Designing a minibinder against a bacterial luciferase domain-containing protein

The target is a luciferase domain-containing protein from bacteria.

Target sequence: MNVTSPATSVLDEVRMWPGVSTQPTPRGSTAIVFEGHELGHVHADRGTLDLPLSDDRRAKVLAAARAKAWFENWVTQRLSNDGDAEDGIALLRESYDELRAGRDR

Starting binder sequence: SIERVERLARLADRVRREVIRVARTGGDPEYLSRLIDFLKYVVWLYKAARRRVLRAAGLSTDGV

Predicted complex (target, then binder):
């Protein structure tokens, strides 16, 4: 039986999104990048997803308990199970869609 | 772009200040460790952005 980690599930999904790539960082995390803009990064060893949000979106995400506060406009989310992976993908998708909408203006 | 380089430099400086504050006040070692990792990540982003700017201007990126 093969068990895909939640972190791997997140990375496998976002790699399929047009314009998204992933790349390793010096501290063992994996950055998720859309056209030079960072959507977030995953720490597979700790099972966390960290991502920057606009102030408004951050407030909504924190109020809904979708992630926990991190430094400044960043949030952090544990990736402990498949449900967490789905939640993390949703957060990243919203960021991705927001960047694409801004570029279409 | 130069604007991105400036934004990343400012972010790196803010994270660095927080690292120093936490270290000086004897803050949570786990939080400090995560801040240091984050600082290194932001510095990595800054260097990549700076390389793009320098390359576009025809300047050396060696040793930066």
């Amino acid at each position: 039986m093969n068990v895909t980690s939640p972190a791997t599930s997140v990375l496998d999904e976002v790699r399929m999104w047009p314009g998204v790539s992933t790349q390793p960082t010096p501290r063992g995390s994996t950055a998720i990048v859309f056209e030079g803009h960072e959507l977030g990064h995953v720490h597979a060893d700790r099972g966390t997803l960290d991502l920057p949000l606009s102030d408004d979106r951050r407030a909504k995400v924190l109020a809904a308990a979708r992630a926990k506060a991190w430094f400044e406009n960043w949030v952090t989310q544990r990736l402990s199970n498949d449900g967490d992976a789905e939640d993390g993908i949703a957060l990243l998708r919203e960021s991705y869609d927001e960047l694409r909408a801004g570029r279409d203006r | 772009s130069i604007e991105r380089v400036e934004r990343l430099a400012r972010l790196a400086d803010r994270v660095r200040r927080e690292v120093i504050r936490v270290a000086r006040t004897g803050g949570d070692p786990e939080y400090l460790s995560r801040l240091i990792d984050f600082l290194k990540y932001v510095v990595w982003l800054y260097k990549a952005a700076r390389r793009r700017v320098l390359r576009a201007a025809g300047l050396s990126t060696d040793g930066v």

All structures and outcomes here come from prediction, and none from measurement.

What happens if the binder's Tyr31 goes to Met and its Asp37 to Tyr? Computed binding goes down, and the starting sequence remains the working design. Neither version can be placed reliably on the target, so there are no contacts to explain the difference.

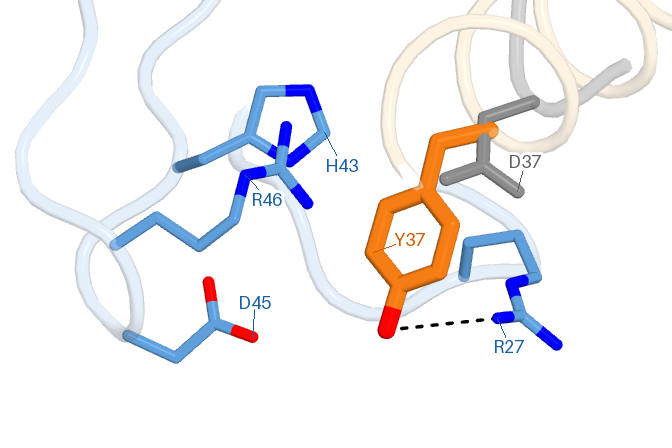
Binder Asp37 to Tyr, with the old side chain in gray, the new one in orange, and target Arg27, His43, Asp45 and Arg46 in blue. In every panel, a dashed line is a polar contact in that particular model; the description keeps to bonds found in a majority of the models.

What about Ala48 to Phe, in the binder's second helix? Computed binding rises sharply, and the substitution is kept. The binder now has a well-defined placement, with the new ring against the target's Gln23, Val33 and Gly36. A large hydrophobic side chain probably covers a patch that alanine's methyl group cannot reach.

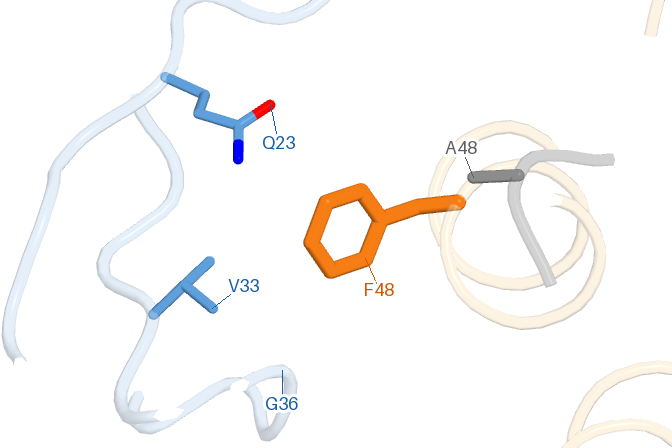
Binder Ala48 to Phe, with target Gln23, Val33 and Gly36.

How does the same helix take Glu30 to Asp, Tyr31 to Arg and Lys40 to Phe? The combination is predicted to be advantageous and joins the working design. Binder position 30 has no lasting contact either way, and Arg31 only grazes the target's Trp70, where the tyrosine had rested. Phe40 lies against the target's Arg27, as the lysine did. Replacing a positive charge beside arginine with an aromatic face is a plausible benefit, though this round cannot assign the credit.

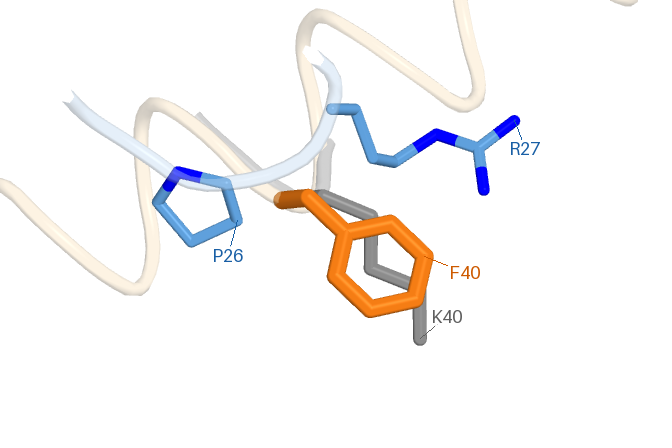
Binder Lys40 to Phe, with target Pro26 and Arg27.

What follows from Arg4 to Asn in the binder's first helix and Phe38 to Val in its second? Computed binding falls steeply, and both are discarded. Asn4 loses a faint contact with the target's Gly36 and His37. Phe38 had nestled among the target's His41, Trp70, Phe71 and Trp74, whereas valine reaches only Trp70, and nearby contacts rearrange. Leaving that aromatic cluster underfilled is the likelier cause.

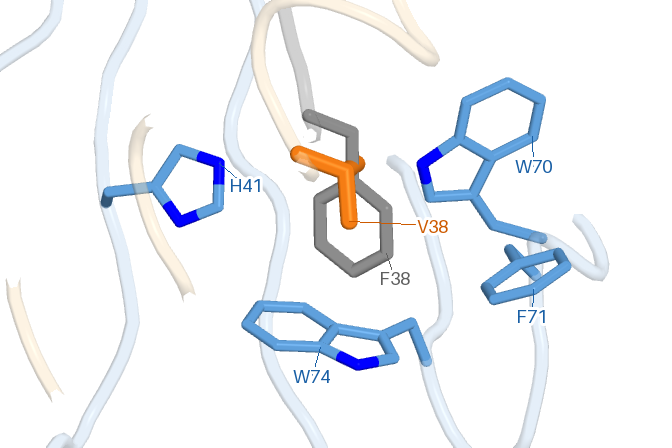
Binder Phe38 to Val, with target His41, Trp70, Phe71 and Trp74.

Where do Leu8 to Tyr and Arg50 to Leu, one in each helix, take the binder? Computed binding goes up, and both are carried forward. Tyr8 brushes the target's Glu38, where leucine had no regular partner, while position 50 makes no steady contact before or after. The binder's Arg4 also gains a hydrogen bond to the target's His37. These small changes do not clearly explain the gain.

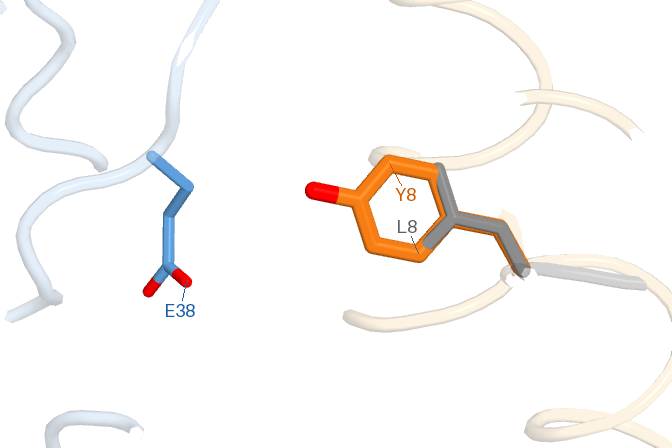
Binder Leu8 to Tyr, with target Glu38.

Suppose the binder's second helix receives Leu35 to Trp, Phe38 to Leu and Arg52 to Lys: what then? The set is predicted to be damaging and is dropped. Trp35 extends from the target's Trp70 to Phe71, and Lys52 keeps arginine's place against target Gly36. Leu38 still meets the target's Trp70, Phe71 and Trp74 but loses His41. New contacts with target Pro26 and Arg27 do not make up the difference. Leucine may fit the cluster less well than a flat ring, or the tryptophan may crowd it.

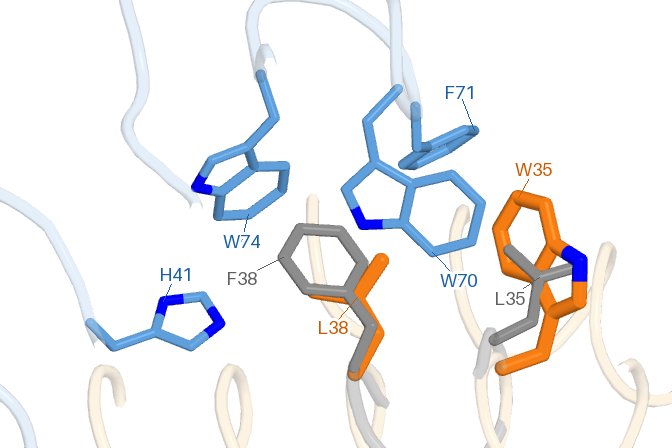
Binder Phe38 to Leu and Leu35 to Trp, with target His41, Trp70, Phe71 and Trp74.

What do Phe48 to Leu and Arg52 to Gln do, farther along that helix? Computed binding is about level, and the working design stays as it is. Leu48 holds on to the target's Val33 but not Gly36, while Gln52 stays against Gly36 and adds a hydrogen bond to its backbone. Binder Arg4 switches its hydrogen bond to that backbone too, so a smaller hydrophobic residue may suffice with such support. The binder's Phe38 loses target His41 here, suggesting that this contact alone is not decisive.

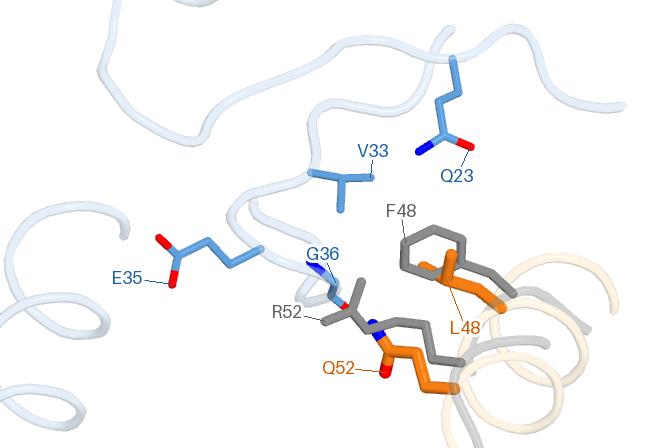
Binder Phe48 to Leu and Arg52 to Gln, with target Gln23, Val33, Glu35 and Gly36.

How does the binder fare with Arg14 to Ser, Arg34 to Met and Phe40 to Met? The prediction is heavy damage, so none is kept. In the first helix, Ser14 gives up a salt bridge with the target's Glu72. In the second, Met34 remains against target Arg46 but loses arginine's contact with Trp70 and hydrogen bond to Thr76. Met40 still meets target Arg27, while binder Tyr41 and Phe48 both shed contacts. The lost polar links may have helped seat the whole binder.

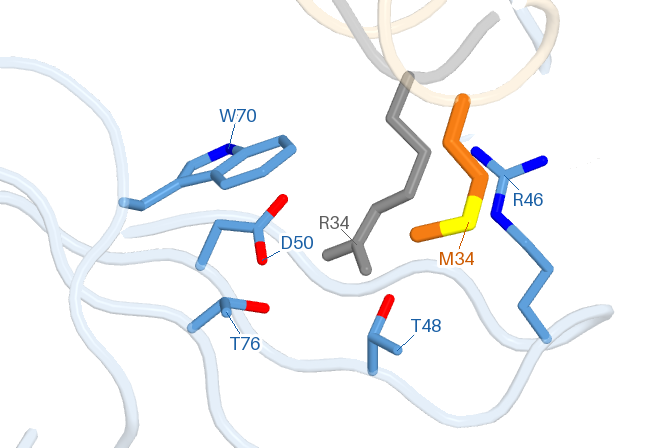
Binder Arg34 to Met, with target Arg46, Thr48, Asp50, Trp70 and Thr76.

And Ile2 to Val, at the start of the binder's first helix? It is predicted to be tolerated, with no real change, and is not adopted. Neither side chain engages the target steadily, so removing a carbon here presumably leaves the interface alone.

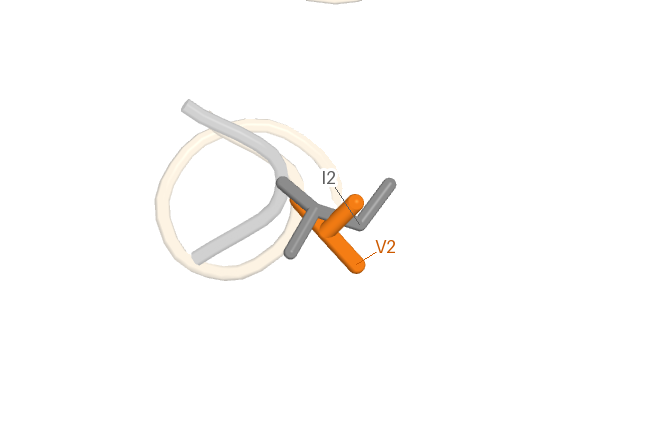
Binder Ile2 to Val, with no target residue near enough to be drawn.

What comes of pairing Arg4 to His with Arg34 to Val in the binder? Computed binding drops a long way, and the pair is rejected. His4 lacks the hydrogen bond to the target's His37. Val34 still touches the target's Arg46 and Trp70 but cannot hydrogen bond to Thr76. Arg34 sits close to a like charge in Arg46, yet designs with Met or Val there have both suffered, which hints that its reach and polar tip outweigh the repulsion.

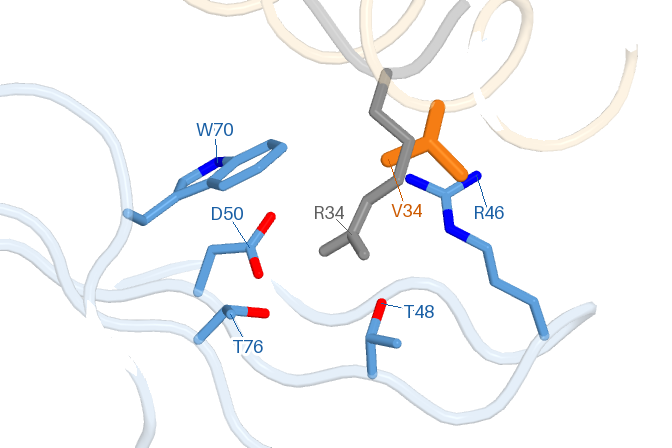
Binder Arg34 to Val, with target Arg46, Thr48, Asp50, Trp70 and Thr76.

What if the binder's second helix carries Arg34 to Glu, Phe38 to Leu and Trp44 to Arg? This is predicted to be severely damaging, and the working design stands. The variant has no dependable placement, so only the old contacts can guide us. Trp44 had spread across the target's Gln23, Thr25, Pro26 and Ala31, Phe38 had filled the aromatic cluster, and Arg34 had bonded to target Thr76. Disturbing all these sites at once probably removes too much support.

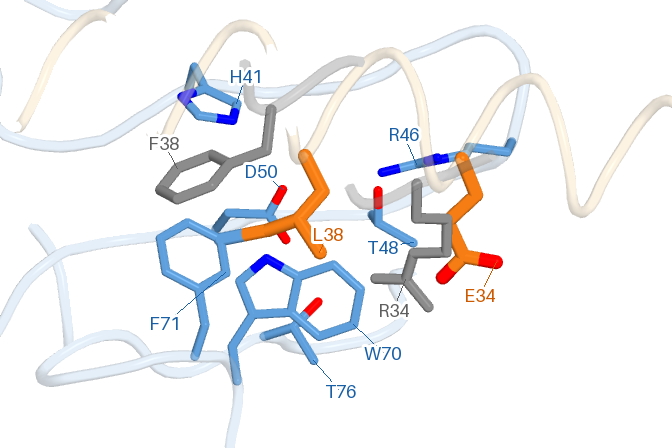
Binder Arg34 to Glu and Phe38 to Leu, with target residues including His41, Arg46, Trp70, Phe71 and Thr76.

What is the effect of Arg31 to Tyr, Phe40 to Lys and Phe48 to Ala, each restoring a starting binder residue? A large fall in computed binding rules them out. Tyr31 settles back onto the target's Trp70, but Lys40 puts a positive charge beside target Arg27, and Ala48 no longer reaches target Val33 or Gly36. The result agrees with the earlier gain from Phe48 alone, and charge repulsion may add to the cost.

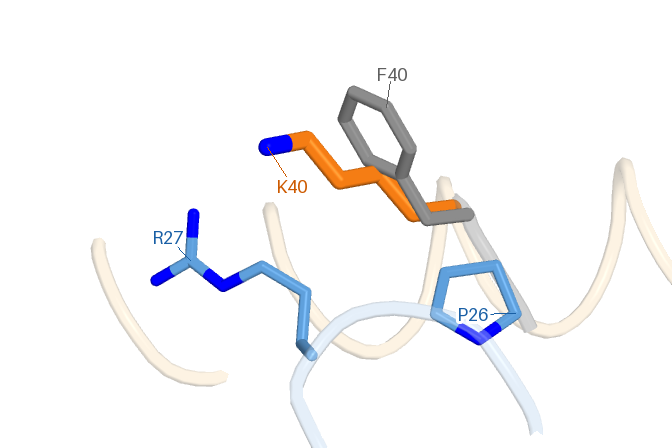
Binder Phe40 to Lys, with target Pro26 and Arg27.

How do Arg4 to His, Arg34 to Val and Asp37 to Val act together on the binder? Computed binding is far lower, and they are set aside. Asp37 had formed salt bridges with the target's Arg27 and Arg46 and rested on His43. The other two substitutions had already done badly but left a recognizable complex, and with Val37 added the placement becomes uncertain. That suggests the negative charge helps position the helix.

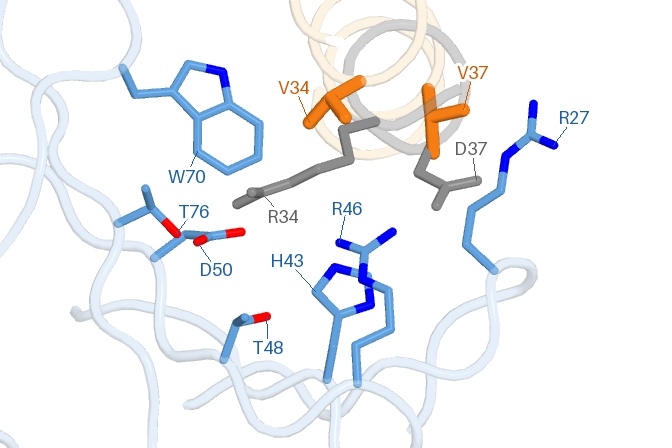
Binder Arg34 to Val and Asp37 to Val, with target residues including Arg27, His43, Arg46, Trp70 and Thr76.

Which way does the binder move with Leu11 to Asn and Phe40 to Leu? Its computed binding declines, so neither is retained. Leu11, in the first helix, had lain against the target's Phe71 and Trp74. Asparagine keeps Trp74 and gains a hydrogen bond to target Glu72, but lets go of Phe71. Leu40 still touches target Arg27. A polar amide may suit the aromatic cluster poorly, and leucine offers arginine no ring to stack on, so either could contribute.

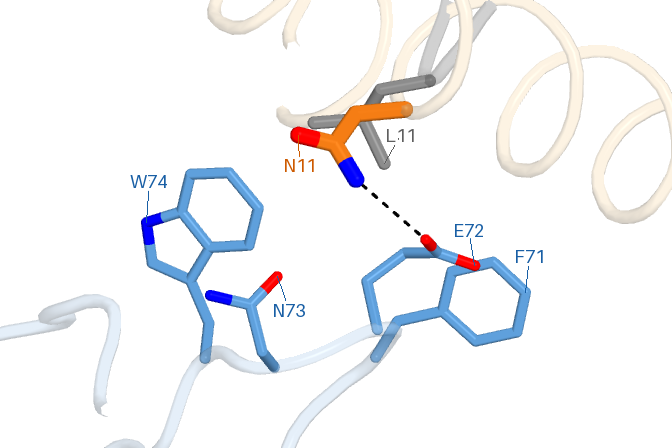
Binder Leu11 to Asn, with target Phe71, Glu72, Asn73 and Trp74.

What does the binder's Arg4 to Gly do by itself? Computed binding hardly moves, and the working design keeps its arginine. The hydrogen bond to the target's His37 disappears with no evident cost. By inference, the earlier steep losses involving position 4 owed more to the accompanying substitutions, Phe38 to Val and Arg34 to Val among them.

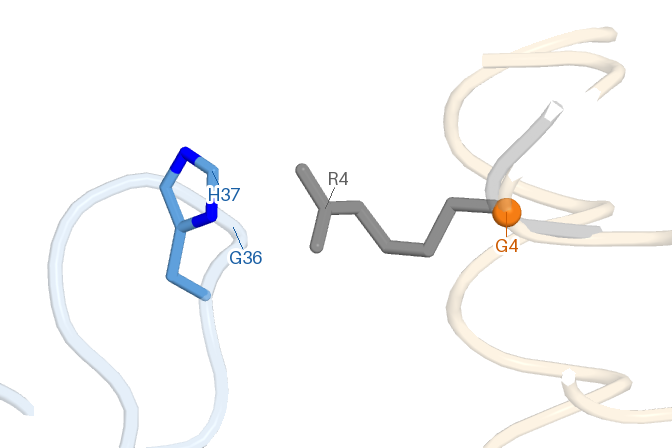
Binder Arg4 to Gly, with target Gly36 and His37.

What of Asp62 to Glu, in the loop at the binder's end? The prediction is that it is tolerated without gain, and it is not taken up. The side chain grows longer and keeps its charge, and neither form has a lasting partner on the target.

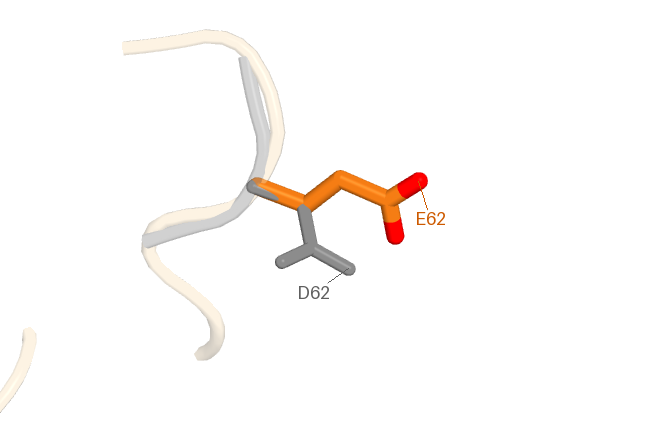
Binder Asp62 to Glu, with no target residue near enough to be drawn.

How does the binder respond to Arg4 to Lys, Asp37 to Ser and Tyr41 to Ser? Computed binding plunges, and all three are left behind. Lys4 preserves the hydrogen bond to target His37. Ser37 loses the salt bridges to target Arg27 and Arg46, although binder Asp30 picks up Arg46. Tyr41 had covered the target's Thr25, Ala31, Glu38 and His41 and hydrogen bonded to Glu38, while serine keeps only His41 and bonds to target Ser29. The small serines probably replace neither the charge nor the broad ring in the middle of the second helix.

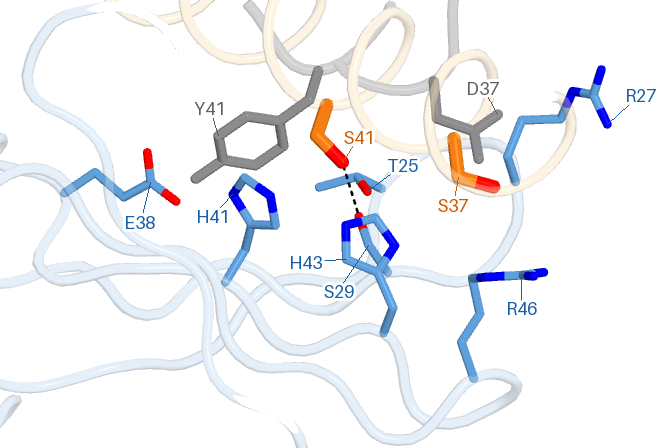
Binder Tyr41 to Ser and Asp37 to Ser, with target Thr25, Arg27, Ser29, Glu38, His41, His43 and Arg46.

What results from Tyr8 to Trp, Arg14 to Ile and Glu18 to Asp, all in the binder's first helix? They are predicted to be strongly damaging and are not kept. Trp8 exchanges a light touch on target Glu38 for contact with Trp74, and Asp18 stays against target Phe71. Ile14 meets the target's Phe71 and Glu72 but forms no salt bridge, and binder Leu11 shifts off Phe71. Both rounds that removed Arg14 fared very poorly, which points to its charge pairing, although neither changed it alone.

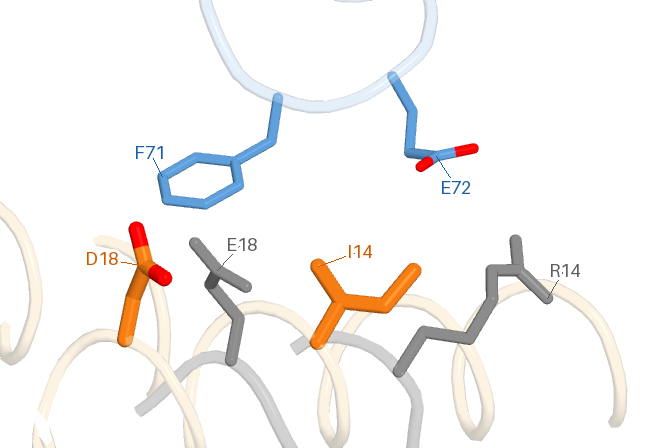
Binder Arg14 to Ile and Glu18 to Asp, with target Phe71 and Glu72.

The best design overall is the working design from the fifth round, with computed binding far above the start and a confidently predicted interface. It carries Leu8 to Tyr, Glu30 to Asp, Tyr31 to Arg, Lys40 to Phe, Ala48 to Phe and Arg50 to Leu.

Final binder sequence: SIERVERYARLADRVRREVIRVARTGGDPDRLSRLIDFLFYVVWLYKFALRRVLRAAGLSTDGV

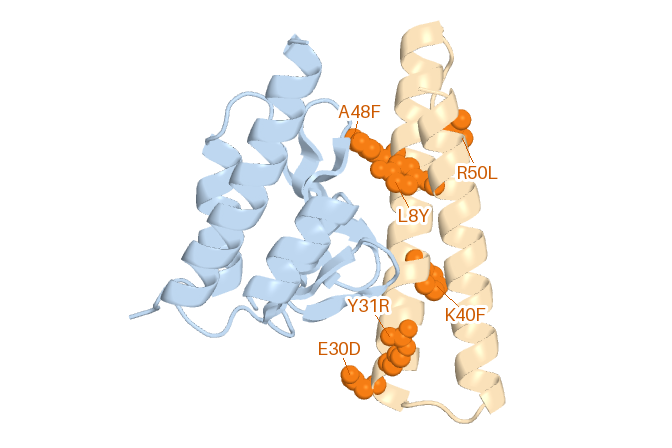
The whole final complex, with the target in pale blue, the binder in pale orange and the side chains that differ from the start as orange spheres.

So what does this target want from a binder? The predictions favor a second helix that lays large side chains across the target's strands. The clearest case is binder position 48, where Phe covers target Val33 and Gly36, and Leu is tolerated alongside Gln52. Evidence from combined substitutions also favors binder Phe38 among target Trp70, Phe71 and Trp74, binder Tyr41 and Trp44 over the surface around target Thr25 and Ala31, and binder Phe40 beside target Arg27. From the first helix, a hydrophobic Leu11 flanks the aromatic cluster.

Around these, the predictions favor well-placed charges on the binder: Asp37 between target Arg27 and Arg46, Arg14 opposite target Glu72, and Arg34 reaching target Thr76. Binder positions 2, 4 and 62 accept the single substitutions tried. The changes to avoid, as far as these predictions go, are swapping the interface rings for small side chains, putting lysine next to target Arg27, and removing those charged partners, even when new contacts appear in exchange.